# Fitting a minibinder to an HTH IS408-type domain

The target was an HTH IS408-type domain-containing protein from Actinomycetes: MVRKIQAKLVLRLRAQGLSGRAIARSQGMSRRSVSDVLDAARAVGVGWDDVAGKTDGEVYALLFPGRGERESVYEQPDWARVHRELARVGVTLRILHGEYADGCRRTGKPHMGYDRFCKLYAAYVQKLA

The starting design was a 79-residue minibinder: MRSKEELKREIERYKREILREIIKYAKRNGLSKSELRYLIEDFEDYYRHFMEEFEKDPKKTFEDVEWNYYAFKNYFNKQ

Co-folded model of the target and the binder:
Amino acid sequence: MVRKIQAKLVLRLRAQGLSGRAIARSQGMSRRSVSDVLDAARAVGVGWDDVAGKTDGEVYALLFPGRGERESVYEQPDWARVHRELARVGVTLRILHGEYADGCRRTGKPHMGYDRFCKLYAAYVQKLA
Amino acid sequence: MRSKEELKREIERYKREILREIIKYAKRNGLSKSELRYLIEDFEDYYRHFMEEFEKDPKKTFEDVEWNYYAFKNYFNKQ
């Protein structure tokens, strides 16, 4: 599987003259993963100059449309709401996870566990700073 | 009353059954090998976090995993 941070890097190294084999070896990627990136770039018609100013996520979405829409089989919490509600007296992440899980149960969707919920919330908060 | 080891074995059984459902879904919808791998890795990552929670609260975690099992079956059958 090509990770989001690898797609732009592969195109950069290819532009520097490295073969697909050399890229795979240097980055600890499979030859197939490198080929998937290079083939996708050829199919879309882009090279390094076209993507140098884009983020890793933007490059990945350009090369692999639709894969970003399948990032999880689990319903994602409304992190903005979680963040706002935590400022209220007596509101805890345990309570908010319970509400999230109950919402998932009402709609017949799988829900993540509390430990994952807390870790993803912490990641959300770090992106705000 | 089930022991912690019994609950863990049942959670592992549910995990295996969900993985079978994911593979069936992938076949029905013509997912590529890389798409299937991503779906499995995503599922296993979230499942690993359930197992971390299991050490703190085995009964609650089992109930969550069991409910999720039926939710997964219904979800994948609707797709």
């Amino acid at each position: 599987m090509v990770r989001k941070i690898q797609a732009k890097l592969v195109l950069r190294l290819r532009a520097q003259g490295l073969s697909g084999r050399a890229i795979a070896r240097s980055q600890g990627m499979s030859r197939r993963s490198v080929s998937d990136v290079l083939d996708a770039a050829r199919a879309v018609g882009v090279g390094w100059d076209d993507v140098a100013g884009k983020t890793d996520g933007e490059v990945y979405a350009l090369l692999f449309p639709g894969r970003g829409e399948r990032e999880s089989v689990y319903e994602q919490p409304d992190w903005a709401r979680v963040h706002r509600e935590l400022a209220r007296v007596g509101v805890t992440l345990r309570i908010l996870h319970g509400e999230y899980a109950d919402g998932c149960r009402r709609t017949g969707k799988p829900h993540m566990g509390y430990d994952r919920f807390c870790k993803l919330y912490a990641a959300y908060v770090q992106k705000l700073a | 009353m089930r022991s912690k080891e019994e609950l863990k074995r049942e959670i592992e059984r549910y995990k295996r059954e969900i993985l079978r459902e994911i593979i069936k879904y992938a076949k029905r919808n013509g997912l590529s090998k890389s798409e299937l791998r991503y779906l499995i890795e995503d599922f296993e990552d979230y499942y690993r976090h359930f197992m971390e929670e299991f050490e703190k609260d085995p009964k609650k975690t089992f109930e969550d995993v069991e409910w999720n099992y039926y939710a997964f079956k219904n979800y994948f059958n609707k797709q």

The site centered on two target loops, around S72–Y74 and K109–G113, flanked by helices bearing R94, R105, D115 and R116. The binder met it with helices 2 and 3. Every structure and binding effect described here is a computational prediction, not a measurement. Each candidate was built on, and compared with, the best design so far, the incumbent.

## The two binding helices

The first candidate was E35P/E52P/K56E, along helix 2, where the original residues formed salt bridges with the target's R70, K119 and D115, respectively. The predicted verdict was a loss. No reliable complex emerged, perhaps because prolines disrupt helices and the new glutamate would face an aspartate.

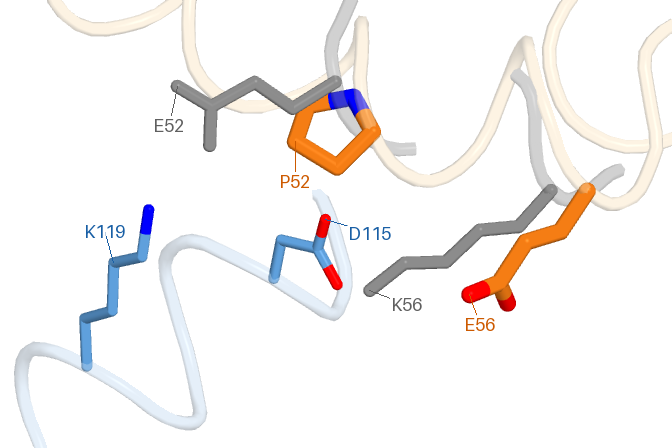
E52P/K56E laid onto the earlier pose, with old side chains gray, new ones orange, and target D115 and K119 blue. These views use one predicted model apiece and draw its polar contacts as dashes; the text goes by what most predictions agree on, which may be fewer bonds.

Next came Y46N/W67Y. The binder's Y46, on helix 2, lay against target Y74, M112, R116 and L120 and hydrogen-bonded to Q76, while W67, on helix 3, rested on target R105. With both mutations, engagement was predicted to be enhanced, and this became the incumbent.

The pose shifted. N46 hydrogen-bonded to the target's Y74 and the backbone of H111 and G113, Y67 bonded to the target backbone at C104 and K109, and the binder's D42 gained a salt bridge to target R116. Pairing polar side chains with exposed backbone probably helped, though neither mutation was tested alone.

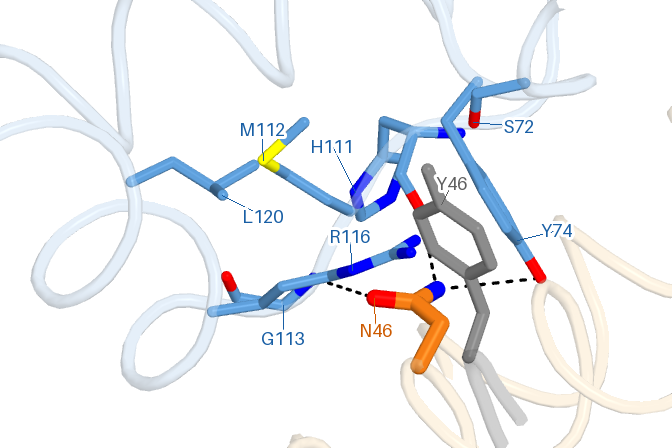
Y46N among target Y74, H111, M112, G113 and R116.

## Along the target's two loops

In E35F/N68V, the glutamate had only grazed target E69, while the asparagine, on helix 3, had touched target P110 and bonded to the H111 backbone. The computed effect on binding was strongly detrimental. The binder found no convincing placement, possibly because valine's side chain cannot supply that hydrogen bond.

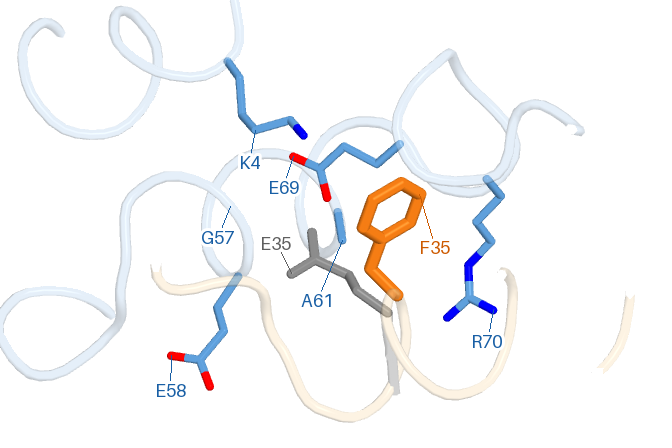
E35F laid onto the earlier pose, near target E69 and R70.

D42S/N68T changed the same asparagine along with D42, on helix 2, which hydrogen-bonded to target S72 and the V73 backbone and paired with R116. This variant's predicted engagement faded sharply, leaving no dependable pose. Both replacements were polar, which suggested that reach or charge mattered beyond polarity alone.

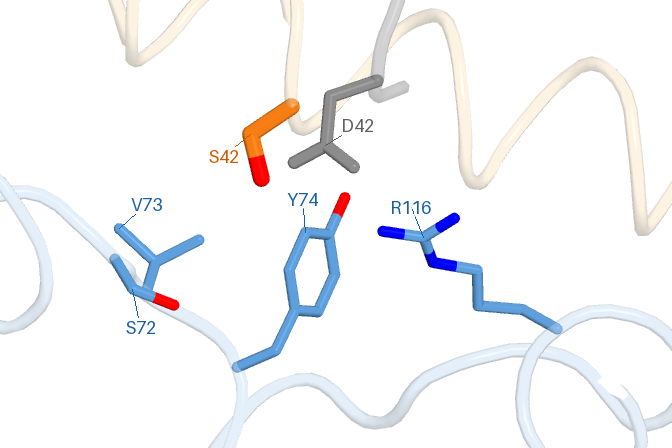
D42S beside target S72, V73, Y74 and R116.

Y67G/A71P/F72T altered helix 3. Y67 had spanned the target's C104–H111 stretch, A71 had touched target K109 and P110, and F72 had covered target V73, Y74 and P110. This binder was predicted to bind far more weakly than the incumbent. Its position was unresolved, plausibly because it had shed two rings and acquired two poor helix formers.

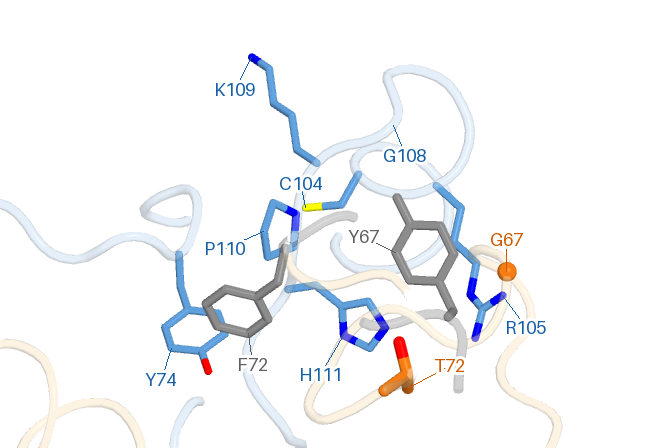
Y67G/F72T laid onto the earlier pose, with target Y74, C104, R105, K109 and P110.

## Around the target's arginines

S32Y/D42Q/D45R replaced a binder loop serine with no lasting contact and both aspartates paired with target R116. Modeling suggested that it greatly loosened binding. No trustworthy complex formed. Trading two negative charges for a positive one beside an arginine was a likely cause.

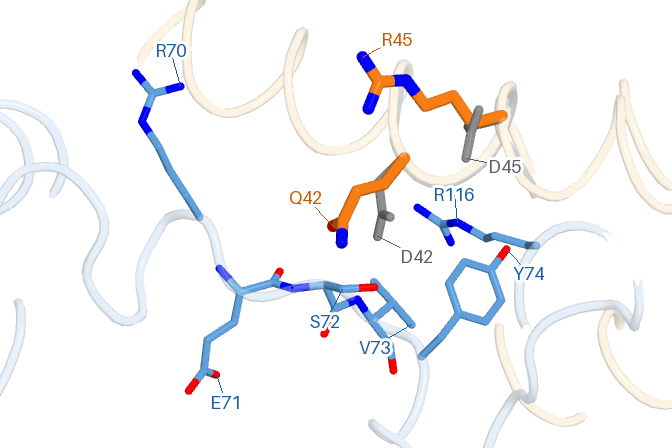
D42Q/D45R laid onto the earlier pose, near target S72, Y74 and R116.

D42Y/E53V/D64H removed the acids that paired with target R116, R94 and R105, respectively. The computed verdict was a large loss, with no settled pose. This basic surface seemed to favor acidic partners, although the three contributions could not be separated.

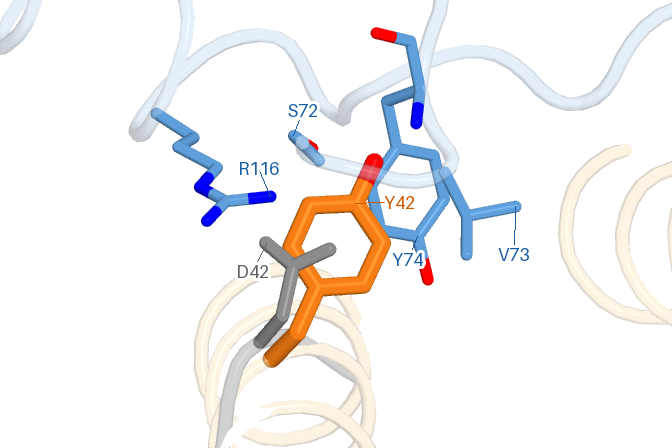
D42Y laid onto the earlier pose, beside target S72, V73, Y74 and R116.

S32M/E63Y/Y67W changed the loop serine, a helix 3 glutamate that brushed target R105, and the tyrosine bonded to the target backbone. With these mutations, engagement was expected to be impaired. M32 reached target K4, Y63 found no stable partner, and W67 kept only target R105. Losing the backbone bonds offered by tyrosine's hydroxyl was the likeliest explanation.

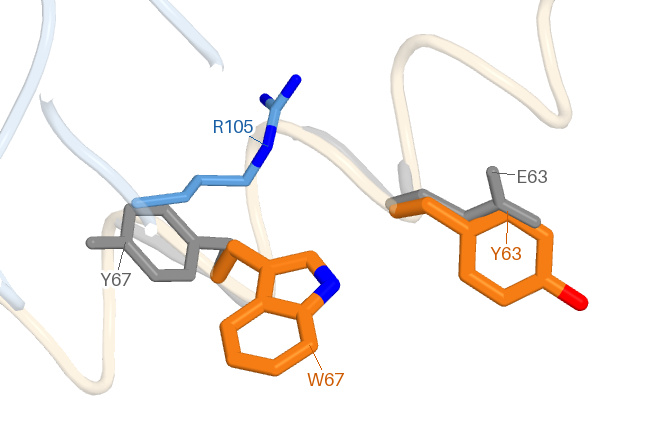
Y67W/E63Y near target R105, with the old binder laid onto the new pose.

## The target's H111–R116 stretch and its neighbors

F50M stood alone, replacing a helix 2 ring that lay against target H111 and G113. Its predicted effect on binding was favorable, and it was carried forward. M50 merely skimmed target G113, while the binder's D42 gained a backbone hydrogen bond with target R116. A flexible side chain may have eased crowding, but the contacts did not clearly explain the gain.

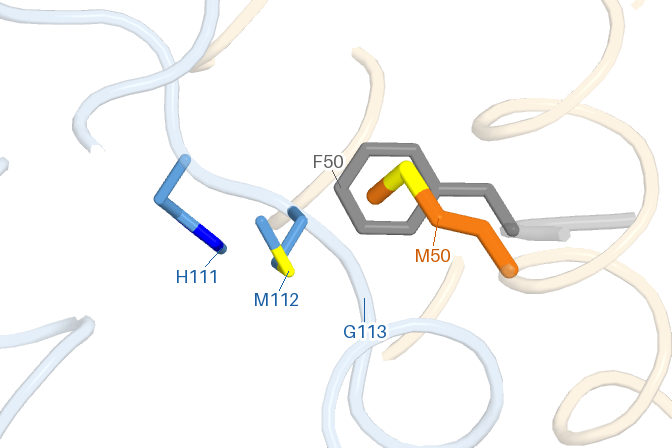
F50M beside target H111, M112 and G113.

H49S/K56R/D64E followed. On helix 2, H49 had bonded to target D115 and touched R116 and K119, and K56 had sat near the like-charged target R94. On helix 3, D64 had paired with target R105 and touched H111. The variant's modeled engagement intensified, making it the incumbent.

S49 hydrogen-bonded to the target backbone at G113, D115 and R116. R56 leaned on target R94, and E64 kept target H111 but lost the salt bridge. A small hydroxyl nestling against backbone plausibly helped, though the gain belonged to all three mutations together.

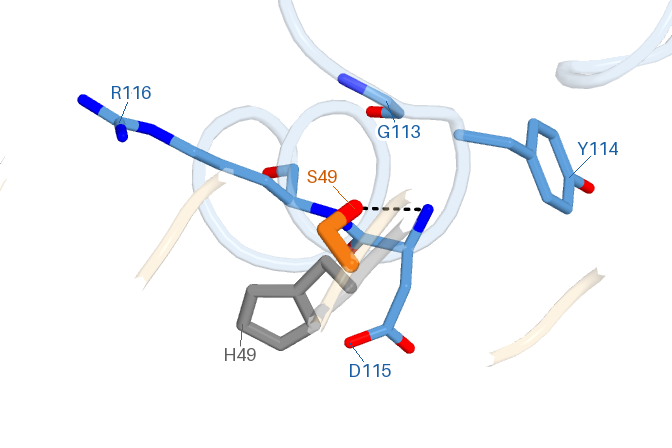
H49S with target G113, Y114, D115 and R116, the old binder laid onto the new pose.

N46Y/M50Y/F76M exchanged the asparagine bonded to the target's H111 and G113 backbone, plus two residues in light contact with target G113 and V73. This candidate was computed to bind much more weakly than the incumbent. It had no reliable pose, and two added rings may have overfilled the space beside the loop.

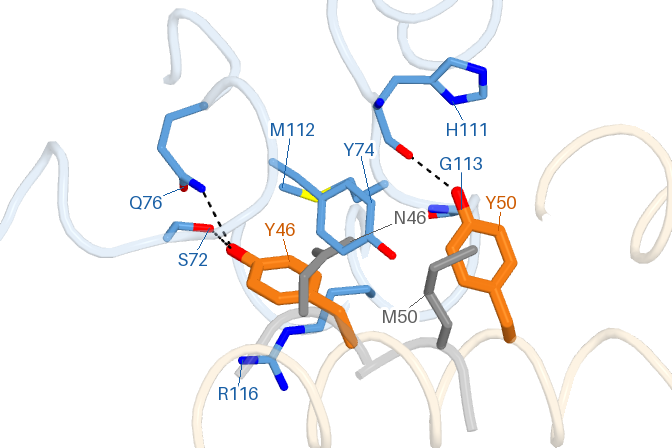
N46Y/M50Y among target Y74, H111, M112, G113 and R116.

R56S/Y67K replaced the arginine resting on target R94 and the tyrosine bonded to target C104 and K109. The modeled complex suggested looser binding. S56 made no persistent contact, and K67 sat near target R105 without the backbone bonds, so repulsion probably compounded their loss.

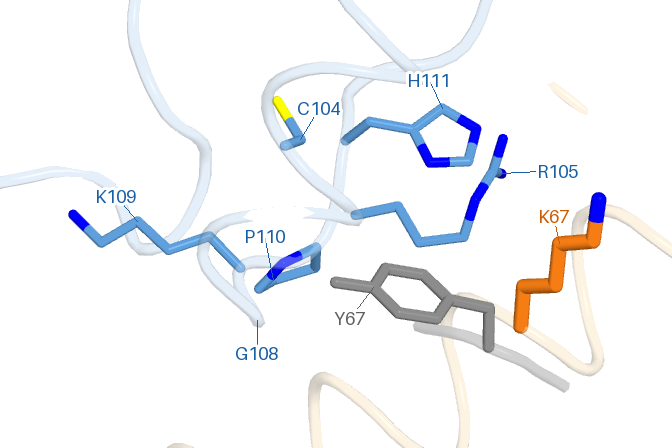
Y67K beside target C104, R105, K109 and H111.

N46K/R48E/A71L changed the backbone-bonding asparagine, a helix 2 arginine with no regular partner, and the alanine against target P110. The predicted verdict was a heavy loss. No clear placement emerged. Lysine would bring positive charge toward target R116, and leucine may have crowded the proline.

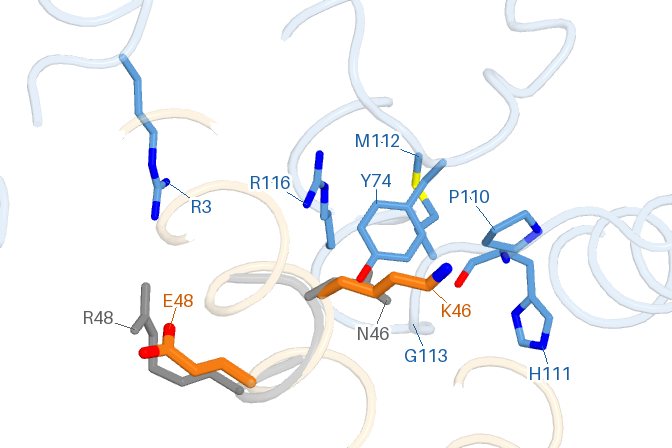
N46K/R48E laid onto the earlier pose, near target H111, G113 and R116.

N46F/E64L put hydrophobic side chains in place of that asparagine and the glutamate lying on target H111. With this pair, engagement was predicted to be severely impaired, and the pose was uncertain. A phenyl ring cannot reproduce asparagine's hydrogen bonds, which likely contributed.

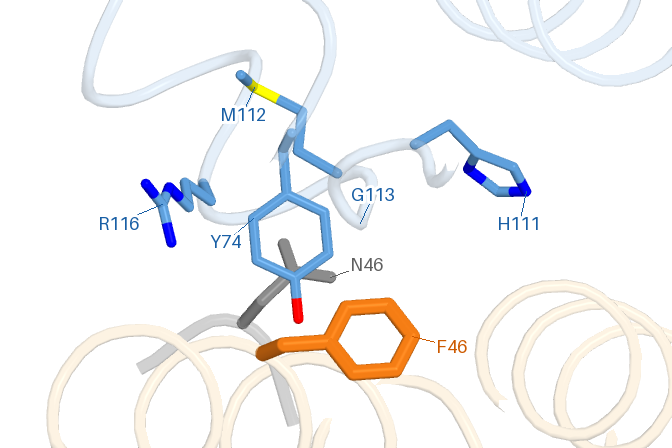
N46F laid onto the earlier pose, among target Y74, H111, M112, G113 and R116.

## Around the target's V73, Y74 and P110

E63D/F72I/N77R lay on helix 3, and of the three old residues only F72 had steady contacts, with target V73 and Y74. The computed effect was favorable, and the candidate became the incumbent.

I72 kept both contacts and added target P110, while the binder's F76 settled onto target V73. D63 made a backbone hydrogen bond with target R105, and R77 had no lasting partner. Branched isoleucine may have fitted this nonpolar patch better, but it was not tested separately.

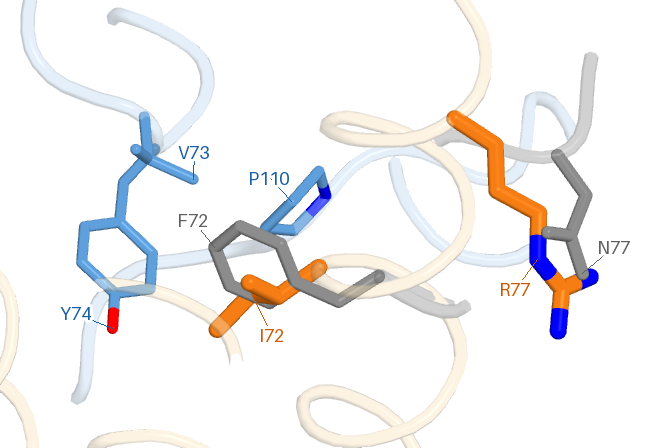
F72I/N77R with target V73, Y74 and P110.

N46Y/E53H/A71I replaced the backbone-bonding asparagine, the glutamate paired with target R94, and the alanine on target P110. The variant's predicted engagement fell steeply. The binder adopted a different pose, with Y46 against target Y74 and P110, I71 also on that proline, and H53 disengaged. The missing backbone bonds and salt bridge probably outweighed this packing.

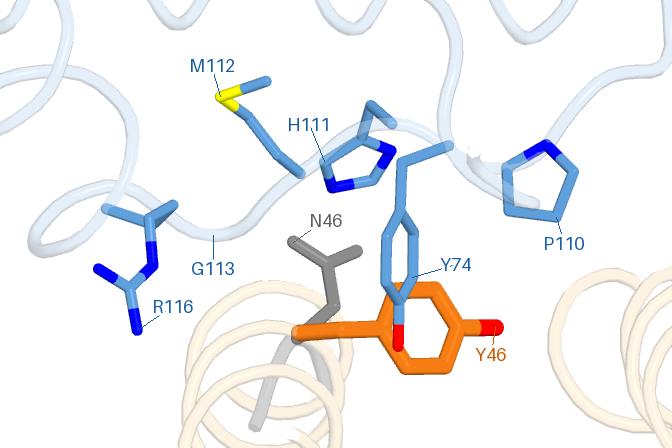
N46Y among target Y74, P110, H111, G113 and R116.

## The whole interface

The best design carried Y46N/H49S/F50M/K56R/E63D/D64E/W67Y/F72I/N77R. It was predicted to bind far better than the start, through a confidently modeled interface.

Its sequence was: MRSKEELKREIERYKREILREIIKYAKRNGLSKSELRYLIEDFEDNYRSMMEEFERDPKKTFDEVEYNYYAIKNYFRKQ

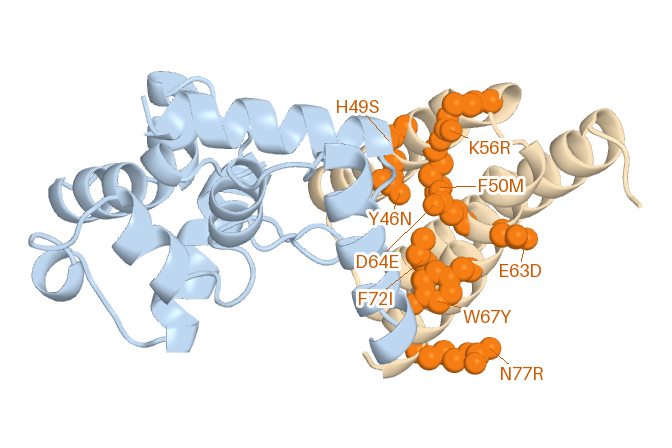
The final complex, with the target pale blue, the binder pale orange, and side chains that differ from the start as orange spheres.

Above all, the predictions favored side chains that hydrogen-bonded to the target's backbone: asparagine at binder positions 46 and 68, serine at 49 and tyrosine at 67. They also favored acids at 42 and 45 facing target R116, and at 53 facing target R94. The preferred nonpolar residues were flexible methionine at binder position 50, small alanine at 71, and isoleucine at 72 over target V73, Y74 and P110. Only the methionine was tested alone, so the other preferences were inferred from combinations.

The predictions disfavored candidates with aromatic or positively charged residues at binder position 46, tryptophan or lysine at 67, larger side chains at 71, prolines in the binding helices, or any of the replacements tried for D42 and N68.